Sequence changes in a nanobody modelled against a Rubinisphaera four helix bundle protein

The nanobody covered a largely helical face of its target, a four helix bundle protein from Rubinisphaera, where a patch of nonpolar side chains was bordered by polar and charged ones. The effect of each change was inferred from a predicted complex, so all structures and outcomes were computed, not measured.

Target sequence (possibly one domain of the protein): MRVIRLVSAMSDDMVSHVIKKQLLRSGTSVAANFREASRARSDAEFISKLGIVEQELDETLLWFELIVESKLIPHDRISELMKEADELLSIVVSAVIATKKRMK

Starting nanobody sequence: EVQLVESGGGLVQPGGSLRLSCTTSTSIFDIFILGWYRQAPGKQRELVASIWANGVTNYADSMKGRFTISRDNARNTVFLEMNNLTTEDTAVYYCNALRQGPGFSLETYWGQGTQVTVSS

Folding the sequences together gives this model.
Amino acid sequence: MRVIRLVSAMSDDMVSHVIKKQLLRSGTSVAANFREASRARSDAEFISKLGIVEQELDETLLWFELIVESKLIPHDRISELMKEADELLSIVVSAVIATKKRMK
Amino acid sequence: EVQLVESGGGLVQPGGSLRLSCTTSTSIFDIFILGWYRQAPGKQRELVASIWANGVTNYADSMKGRFTISRDNARNTVFLEMNNLTTEDTAVYYCNALRQGPGFSLETYWGQGTQVTVSS
């Protein structure tokens, strides 16, 4: 019984800690690479930085989904953040497509 | 803390044109992306066009060269020129800004929207 309670307590605490740490890392990376993309002086640099932004936005969405499944934060608070991340992802994808068309 | 004020909406006949304006309360040099979104009744908000600080523009496929986004940095203003409008373009059009926030965070801001109605 004590082993099961210890594992359950550790898993809950460890999961919460891991999710928070990873969300901070991925969200910071999104912001940094958005800034670099907005200042890119070549199409190749722009596409490269937006590729990183796309990956980090996908990861950020993953952590939001895990927060929802873990019920750490009310669902309606997370749903607005998820919608914003999806909209940013759409902007990134559209910008990459448009830039690749211009390069041909 | 950033205010976005849209103007230029209204009623127009199919095939007509409108020019939307969005003025920001802060210098647009600090804004990474300015964009126009729209939301028709009963539908999800969708991207119409966006313009990056480095001048790159993007358009939703449905706009197909009918819409042009531009920015006037001196006037802190972004424009959306809309041509060959159809009834399917009827929506509330929102200005959106993405800027750097404190500690390299991203902050997004929305205007209150301007109604565009395309009706014969």

Residues were numbered sequentially along each chain, not by an antibody numbering scheme. In the starting model, the binder's Trp52, in the CDR2 loop, lay against target Phe34, Ser38, Phe46, Leu50, Ile91 and Ala95. CDR1 met target Phe34, Arg35 and Ser38, while CDR3 reached target Ala31, Phe34, Arg35 and Leu88. Framework Arg45 of the binder formed a salt bridge with target Glu87, close to the like charge of target Lys83. Each design below altered the binder alone and was built from, and compared with, the best design so far.

Design 1. Changing valine 56 to proline, leucine 98 to valine and leucine 106 to phenylalanine made predicted binding weaker. Val56 in CDR2 had rested on target Phe46. In CDR3, Leu98 had touched target Phe34 and Leu88, and Leu106 target Ala31 and Phe34. With these nonpolar contacts all reshaped at once, the complex could not be modelled reliably, and no single change could be blamed. The starting design was kept.

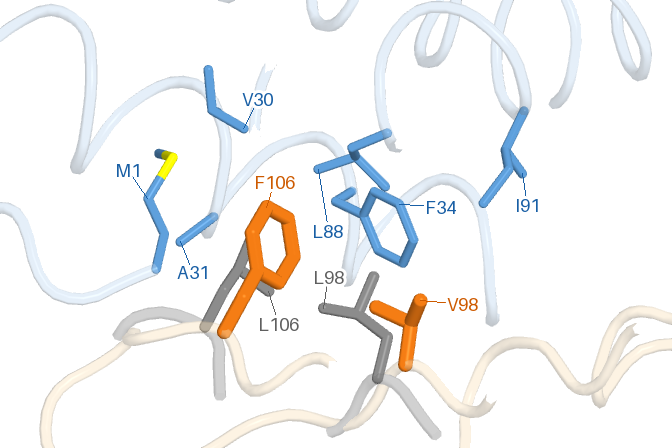
Leucine 106 to phenylalanine and leucine 98 to valine near target Ala31, Phe34 and Leu88, with old side chains gray, new ones orange and target residues blue. Throughout, dashed lines are the polar contacts of just the one model drawn; the discussion ignores those that don't recur across predictions.

Design 2. With leucine 106 to tyrosine alone, the modelled interface deteriorated sharply. Leu106 had sat against target Ala31 and Phe34, but the variant had no dependable placement. The larger, stiffer ring may have fitted poorly in the starting arrangement of the loops. The change was set aside.

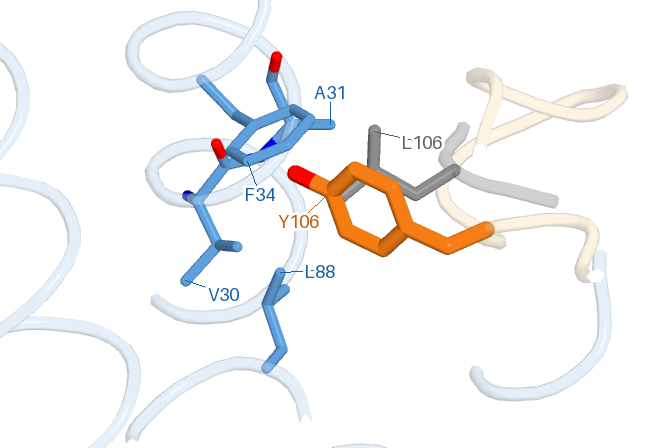
Leucine 106 to tyrosine beside target Val30, Ala31, Phe34 and Leu88.

Design 3. Asparagine 58 to aspartate gave much weaker predicted binding and was dropped. Asn58 in CDR2 had lain against target Ser94 and Ala95, hydrogen bonding to the backbone of the latter. Aspartate is similar in shape but carries a negative charge, which may have been costly to bury against this uncharged stretch of helix. The variant's position on the target was uncertain.

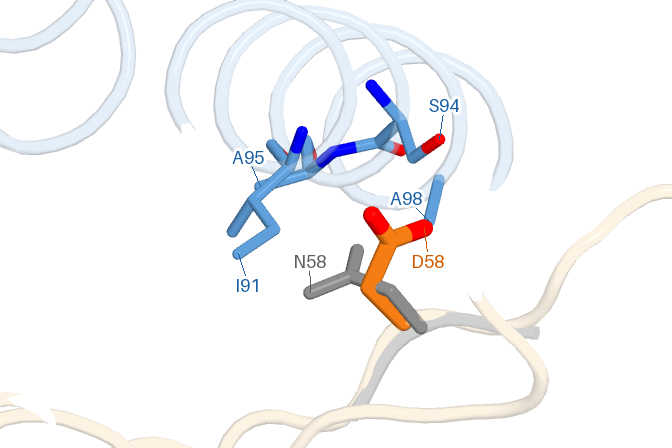
Asparagine 58 to aspartate, laid onto the earlier design's pose, near target Ser94 and Ala95.

Design 4. Phenylalanine 104 to glycine left the modelled interaction essentially unchanged. This CDR3 position only grazed target Ala31, with or without its ring, which suggested that the side chain contributed little. Elsewhere, binder Trp52 lost its contact with target Ser38. The starting design remained the best design so far.

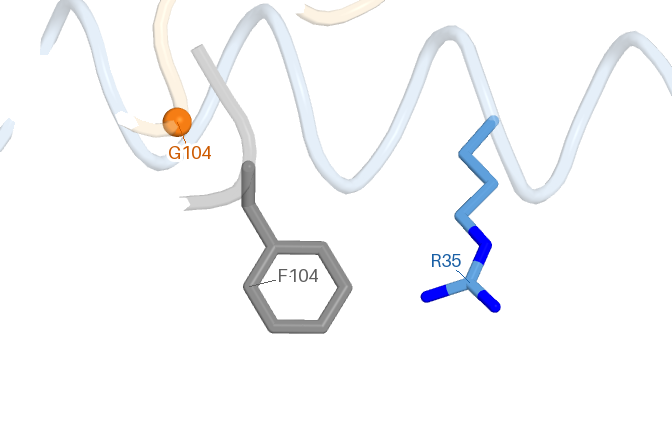
Phenylalanine 104 to glycine, shown with target Arg35.

Design 5. After isoleucine 33 was changed to valine, the modelled interface improved. Ile33 in CDR1 had touched target Phe34, and the shorter valine met both Phe34 and Ile91. Binder Asn54 gained hydrogen bonds to the backbone of target Ala37, Ser38 and Ala40, although binder Asn58 lost its bond to target Ala95. Removing a methyl group probably let the binder settle differently, bringing CDR2 against the end of a target helix. This became the best design so far.

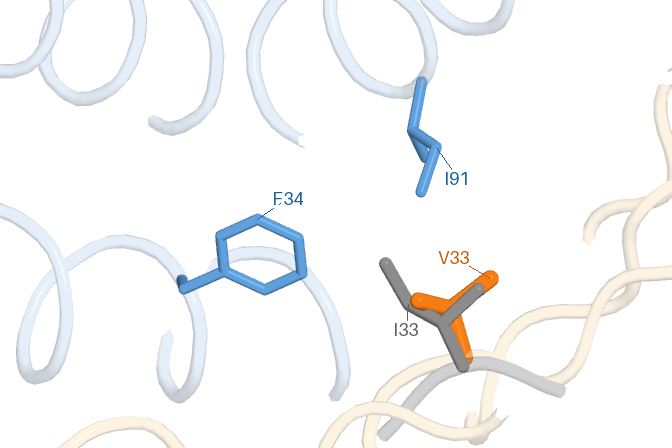
Isoleucine 33 to valine beside target Phe34 and Ile91.

Design 6. Alanine 53 to serine, glutamine 100 to leucine and glutamate 107 to glutamine together weakened the modelled interaction. In CDR2, Ser53 replaced a simple contact with target Ser38 by a hydrogen bond to its backbone. In CDR3, however, Leu100 could not make the hydrogen bond that Gln100 had formed with target Arg35, and it only brushed that residue and Ala31. Position 107 stayed marginal to target Met1. The lost bond was a plausible but untested cause, and design 5 was retained.

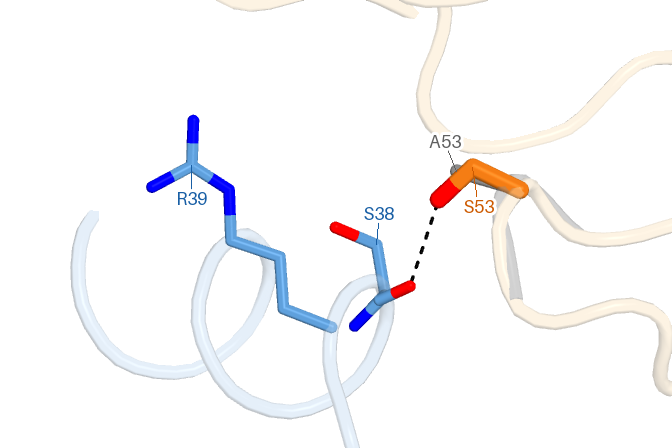
Alanine 53 to serine next to target Ser38 and Arg39.

Design 7. Predicted binding became far weaker when asparagine 54 was changed to phenylalanine. Asn54 had hydrogen bonded to the backbone of target Ala37 and Ala40, and its own backbone had bonded to that of target Ser38. Backbone groups exposed at a helix end suit a small polar partner, whereas phenylalanine adds bulk and has no side-chain donor. That mismatch probably explained why no reliable complex emerged. Asn54 was kept.

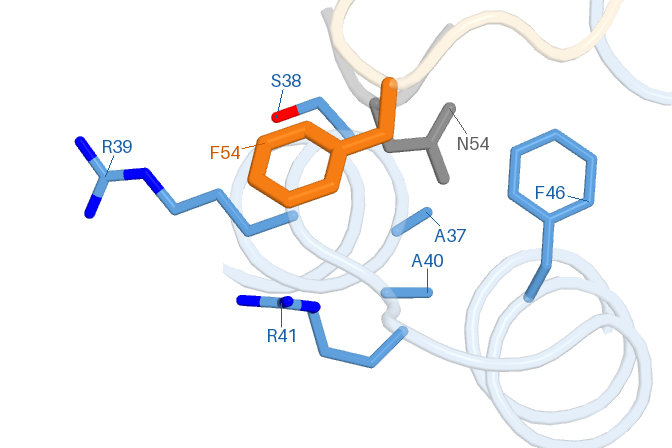
Asparagine 54 to phenylalanine among target Ala37, Ser38, Arg39 and Ala40.

Design 8. Phenylalanine 104 to glycine, now made in design 5, had no clear effect on predicted binding. The ring had rested on target Thr28, and glycine only skimmed Thr28 and Ala31. New contacts of binder Tyr37 with target Glu87 and binder Leu106 with target Val30 may have offset the loss. The change was not adopted.

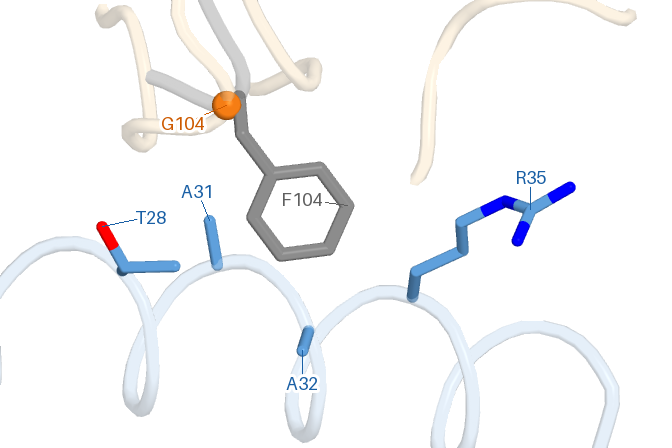
Phenylalanine 104 to glycine near target Thr28, Ala31 and Arg35.

Design 9. The modelled interface held steady when phenylalanine 32 was changed to leucine. Both side chains lay against target Phe34, Arg35 and Ser38, and binder Gln100 made additional contact with target Arg35. This CDR1 position seemed to be served by nonpolar bulk, aromatic or not. Design 5 remained the best design so far.

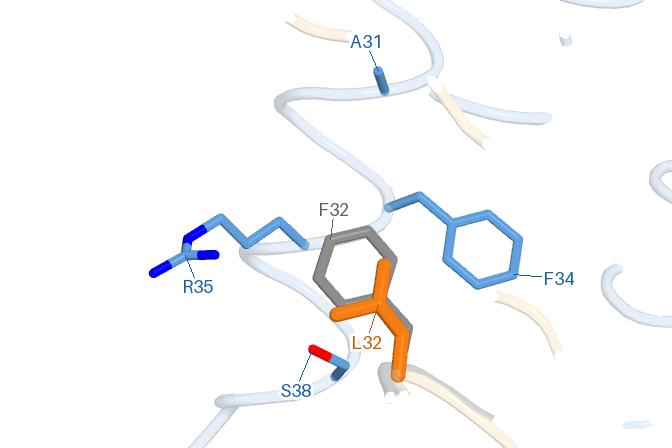
Phenylalanine 32 to leucine against target Phe34, Arg35 and Ser38.

Design 10. Alanine 53 to glycine, leucine 106 to tyrosine and threonine 108 to serine made predicted binding stronger. Tyr106 kept leucine's contacts with target Ala31 and Leu88 and exchanged Phe34 for Val30. Gly53 retained only a faint contact with target Ser38, and Ser108 in CDR3 lost threonine's hydrogen bond to target Glu84. The contacts did not readily explain the gain. Since the same tyrosine had fared badly in design 2, its fit apparently depended on other binder residues. All three changes were carried forward.

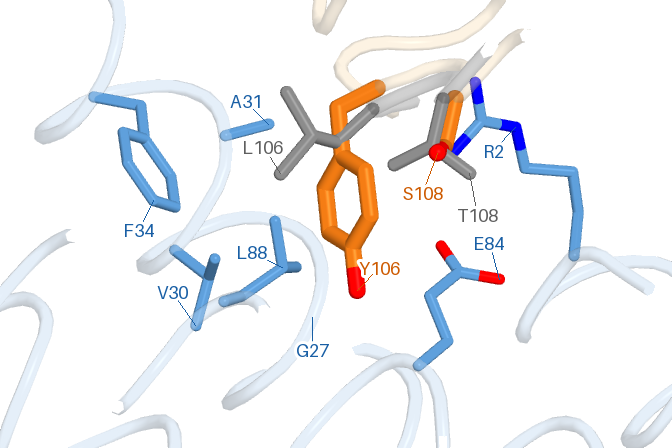
Leucine 106 to tyrosine and threonine 108 to serine near target Val30, Ala31, Glu84 and Leu88.

Design 11. With valine 56 to proline, asparagine 58 to tyrosine and tyrosine 106 to valine, the modelled interaction got weaker. Pro56 still met target Phe46. Tyr58 kept contact with target Ser94 and Ala98 but lost Ala95, while Val106 traded target Val30 for Phe34. Binder Val33 and Leu98 gained contacts with target Phe34 and Ile91, respectively. Poorer filling at position 106 or a proline-constrained CDR2 could have contributed, but the effects were not separable. Design 10 was retained.

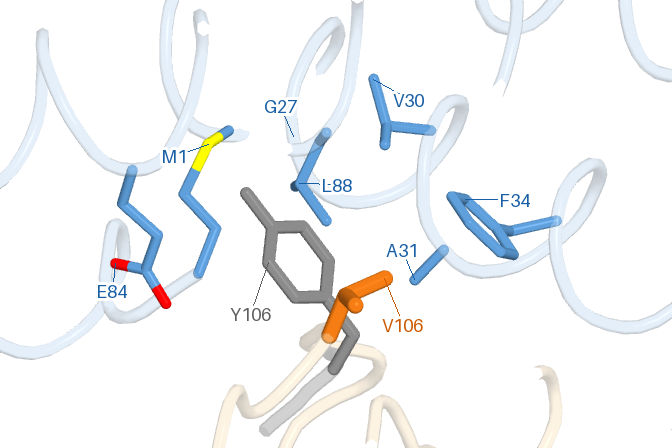
Tyrosine 106 to valine beside target Val30, Ala31, Phe34 and Leu88.

Design 12. Changing glycine 53 to arginine, tyrosine 59 to isoleucine and glutamate 107 to tyrosine caused the modelled interface to deteriorate severely. Gly53 and Tyr59 had been in only slight contact with target Ser38 and Ser94, respectively, and Glu107 had no consistent partner. Arginine may have been too large for position 53, or unwelcome near target Arg39, but the variant could not be placed well enough to tell. None of the changes was kept.

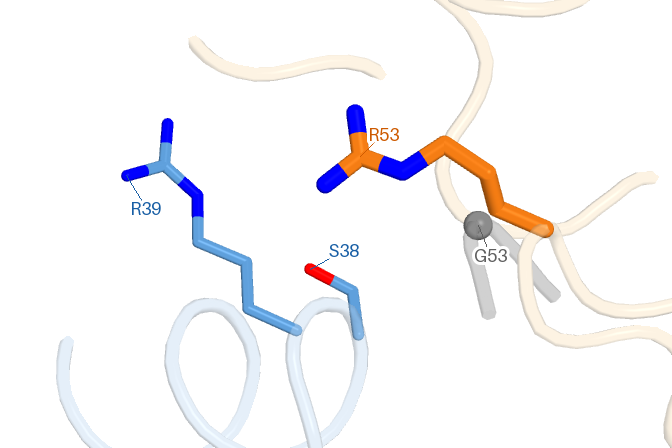
Glycine 53 to arginine next to target Ser38 and Arg39.

Design 13. Asparagine 58 to glutamate, glycine 103 to tyrosine and serine 108 to threonine left predicted binding much weaker, and the set was discarded. Asn58 had rested on target Ser94, Ala95 and Ala98, Gly103 in CDR3 had grazed target Ile4 and Thr28, and Ser108 had grazed target Glu84. No trustworthy arrangement was found for the variant. An acid at position 58 echoed design 3, although replacing a flexible loop glycine may also have mattered.

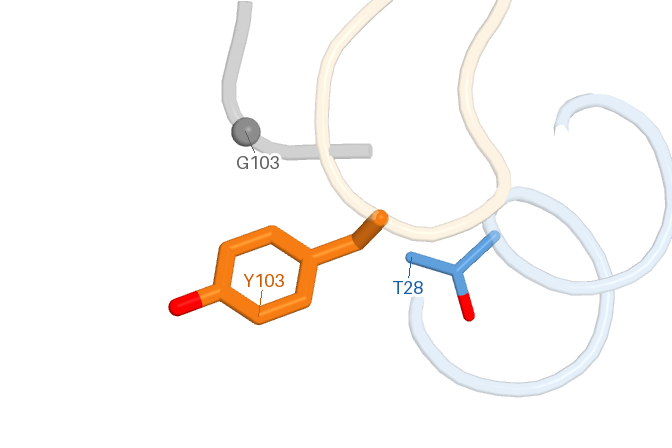
Glycine 103 to tyrosine, laid onto the earlier design's pose, near target Thr28.

Design 14. The modelled interaction got far weaker with glycine 103 to arginine, serine 105 to glycine and tyrosine 106 to arginine. Gly103 and Ser105 had been peripheral, near target Ile4, but Tyr106 had covered target Val30, Ala31 and Leu88. A charge on that nonpolar patch was a likely liability, though it was not tested alone and the binder's position was unresolved. Design 10 remained the best design so far.

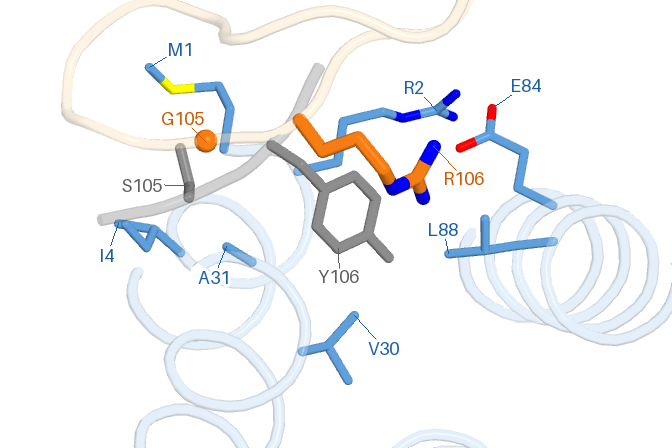
Tyrosine 106 to arginine and serine 105 to glycine near target Ile4, Val30, Ala31 and Leu88.

Design 15. When phenylalanine 104 to glycine was made in design 10, the modelled interface improved. The ring's contact with target Thr28 gave way to light contacts with Gly27, Thr28 and Ala31. Binder Ser105 now reached target Gly27, and binder Phe32 and Gln100 reached target Ala31, although Phe32 left target Ser38. Glycine may have let CDR3 lie closer to the helix, a benefit not seen in designs 4 and 8, which lacked the changes of design 10. It was carried forward.

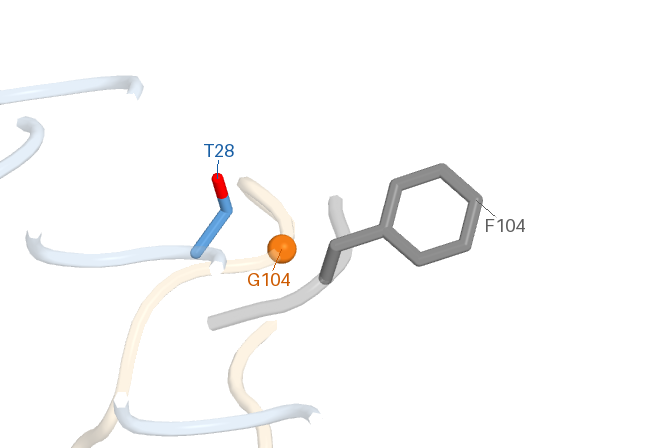
Phenylalanine 104 to glycine beside target Thr28.

Design 16. Valine 56 to arginine left predicted binding about the same. Arg56 preserved the contact with target Phe46 and added a salt bridge to target Asp43 and a hydrogen bond to the backbone of target Ala40. However, it also approached the positive charge of target Arg102, and binder Gln100 lost contact with target Ala31. These effects may have cancelled. Design 15 stayed the best design so far.

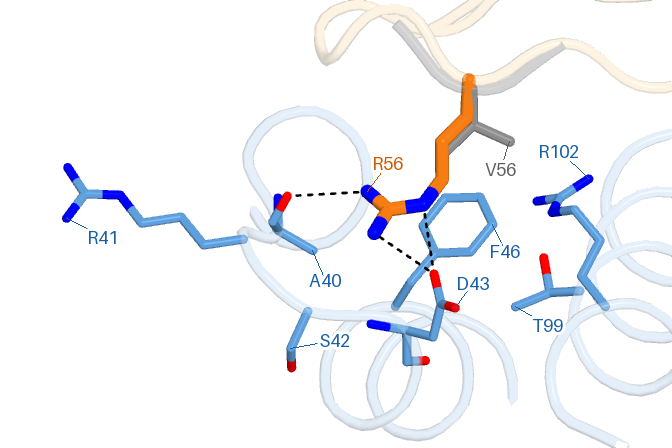
Valine 56 to arginine among target Ala40, Asp43, Phe46 and Arg102.

Design 17. Threonine 57 to glutamate, glycine 104 to serine and serine 108 to glycine made the modelled interface deteriorate markedly. Glu57 in CDR2 lost threonine's slight contact with target Arg102, despite their opposite charges. Ser104 rested on target Thr28, and Gly108 gave up target Glu84. Binder Phe32 shifted from target Ala31 to Ser38, binder Ser50 replaced Tyr37 against target Ile91, and binder Trp52 left target Ser38. These modest shifts did not clearly account for so large a decline. Design 15 was retained.

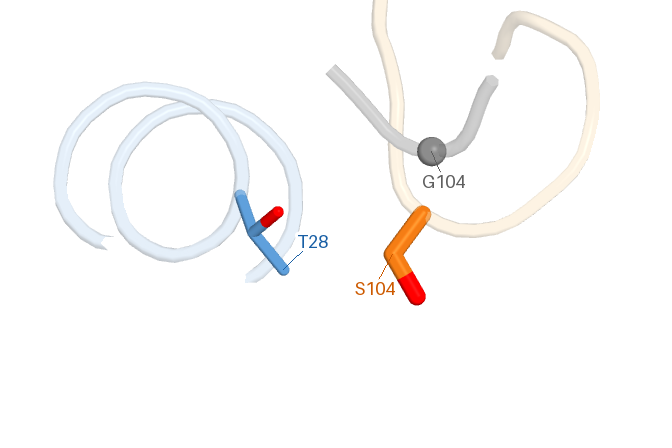
Glycine 104 to serine beside target Thr28.

Design 18. Serine 50 to threonine, valine 56 to arginine and serine 108 to threonine strengthened the modelled interaction. Thr50 in CDR2 reached target Ile91, which serine had not consistently touched. Thr108 restored the hydrogen bond to target Glu84 and also met Leu88. Arg56 lay on target Phe46, paired with Asp43 and bonded to the backbone of Ala40 and Ser42, still near Arg102. Binder Val33 and Tyr37 lost target Ile91, and binder Asn58 lost target Ala98. Arginine alone had been neutral, so the gain probably involved the added methyl group of one or both threonines, or the combination. This became the best design so far.

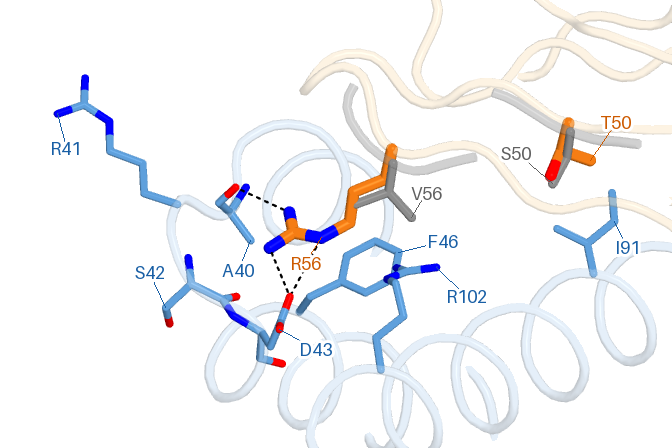
Valine 56 to arginine and serine 50 to threonine near target Asp43, Phe46, Ile91 and Arg102.

Design 19. Tryptophan 52 to methionine made predicted binding far weaker. Trp52 had spanned target Phe34, Ser38, Phe46, Leu50, Ile91 and Ala95. Methionine is also nonpolar, but its narrow, flexible chain probably could not fill the space of the broad indole ring, and the model no longer settled on a credible complex. Trp52 was kept.

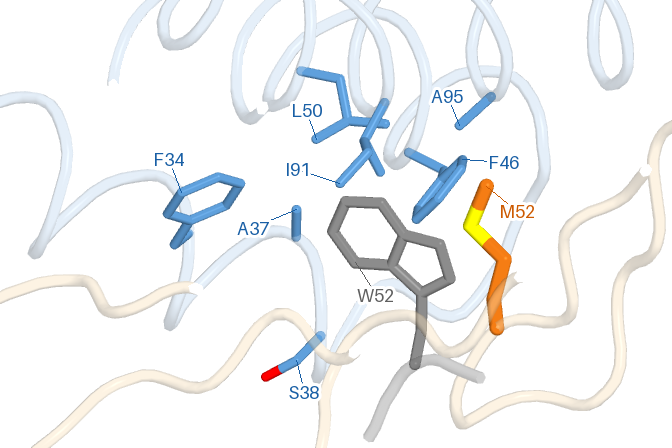
Tryptophan 52 to methionine among target Phe34, Phe46, Leu50, Ile91 and Ala95.

Design 18 was the best overall, with a confidently modelled interface and much stronger predicted binding than the starting nanobody. It differed from the start by Val33, Thr50, Gly53, Arg56, Gly104 and Tyr106.

Final nanobody sequence: EVQLVESGGGLVQPGGSLRLSCTTSTSIFDIFVLGWYRQAPGKQRELVATIWGNGRTNYADSMKGRFTISRDNARNTVFLEMNNLTTEDTAVYYCNALRQGPGGSYETYWGQGTQVTVSS

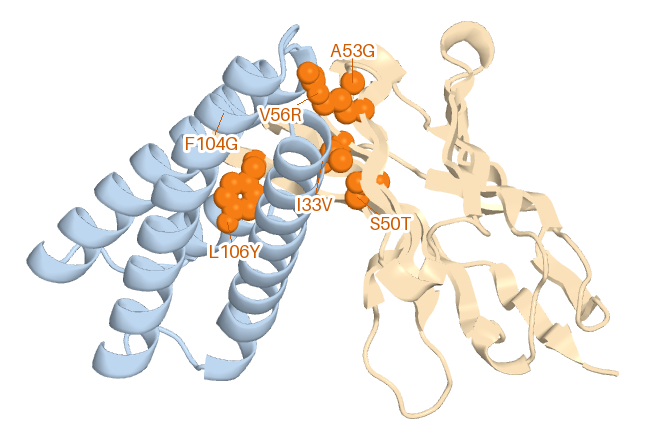
The whole final complex, with the target pale blue, the binder pale orange and side chains that differ from the start as orange spheres.

The predictions favored a binder built around a broad aromatic side chain, Trp52, on the nonpolar patch formed by target Phe34, Phe46, Leu50, Ile91 and Ala95. Binder Phe32 and Leu98 extended the cover of target Phe34, with leucine serving about as well at position 32, and valine was preferred to isoleucine at position 33. At the edge of the patch, the models favored small, neutral polar residues: binder Asn54 for the target backbone from Ala37 to Ala40, and binder Asn58 against target Ala95.

The best design also placed Tyr106 over target Val30, Ala31 and Leu88, Thr50 against target Ile91, and Thr108 against target Glu84, though these were adopted only in combinations. Glycines at binder positions 53 and 104 may have allowed a closer approach. Salt bridges from binder Arg45 to target Glu87 and binder Arg56 to target Asp43 flanked the interface, but the latter brought no predicted gain alone.

The predictions argued against a slimmer side chain at binder position 52, a bulky nonpolar one at 54 and an acid at 58. Less certainly, because other changes accompanied them, they disfavored arginine at 53 or 106, proline at 56 and large residues at 103. Tyr106 and Gly104 were favored only in certain sequence backgrounds, so their predicted value depended on the rest of the binder.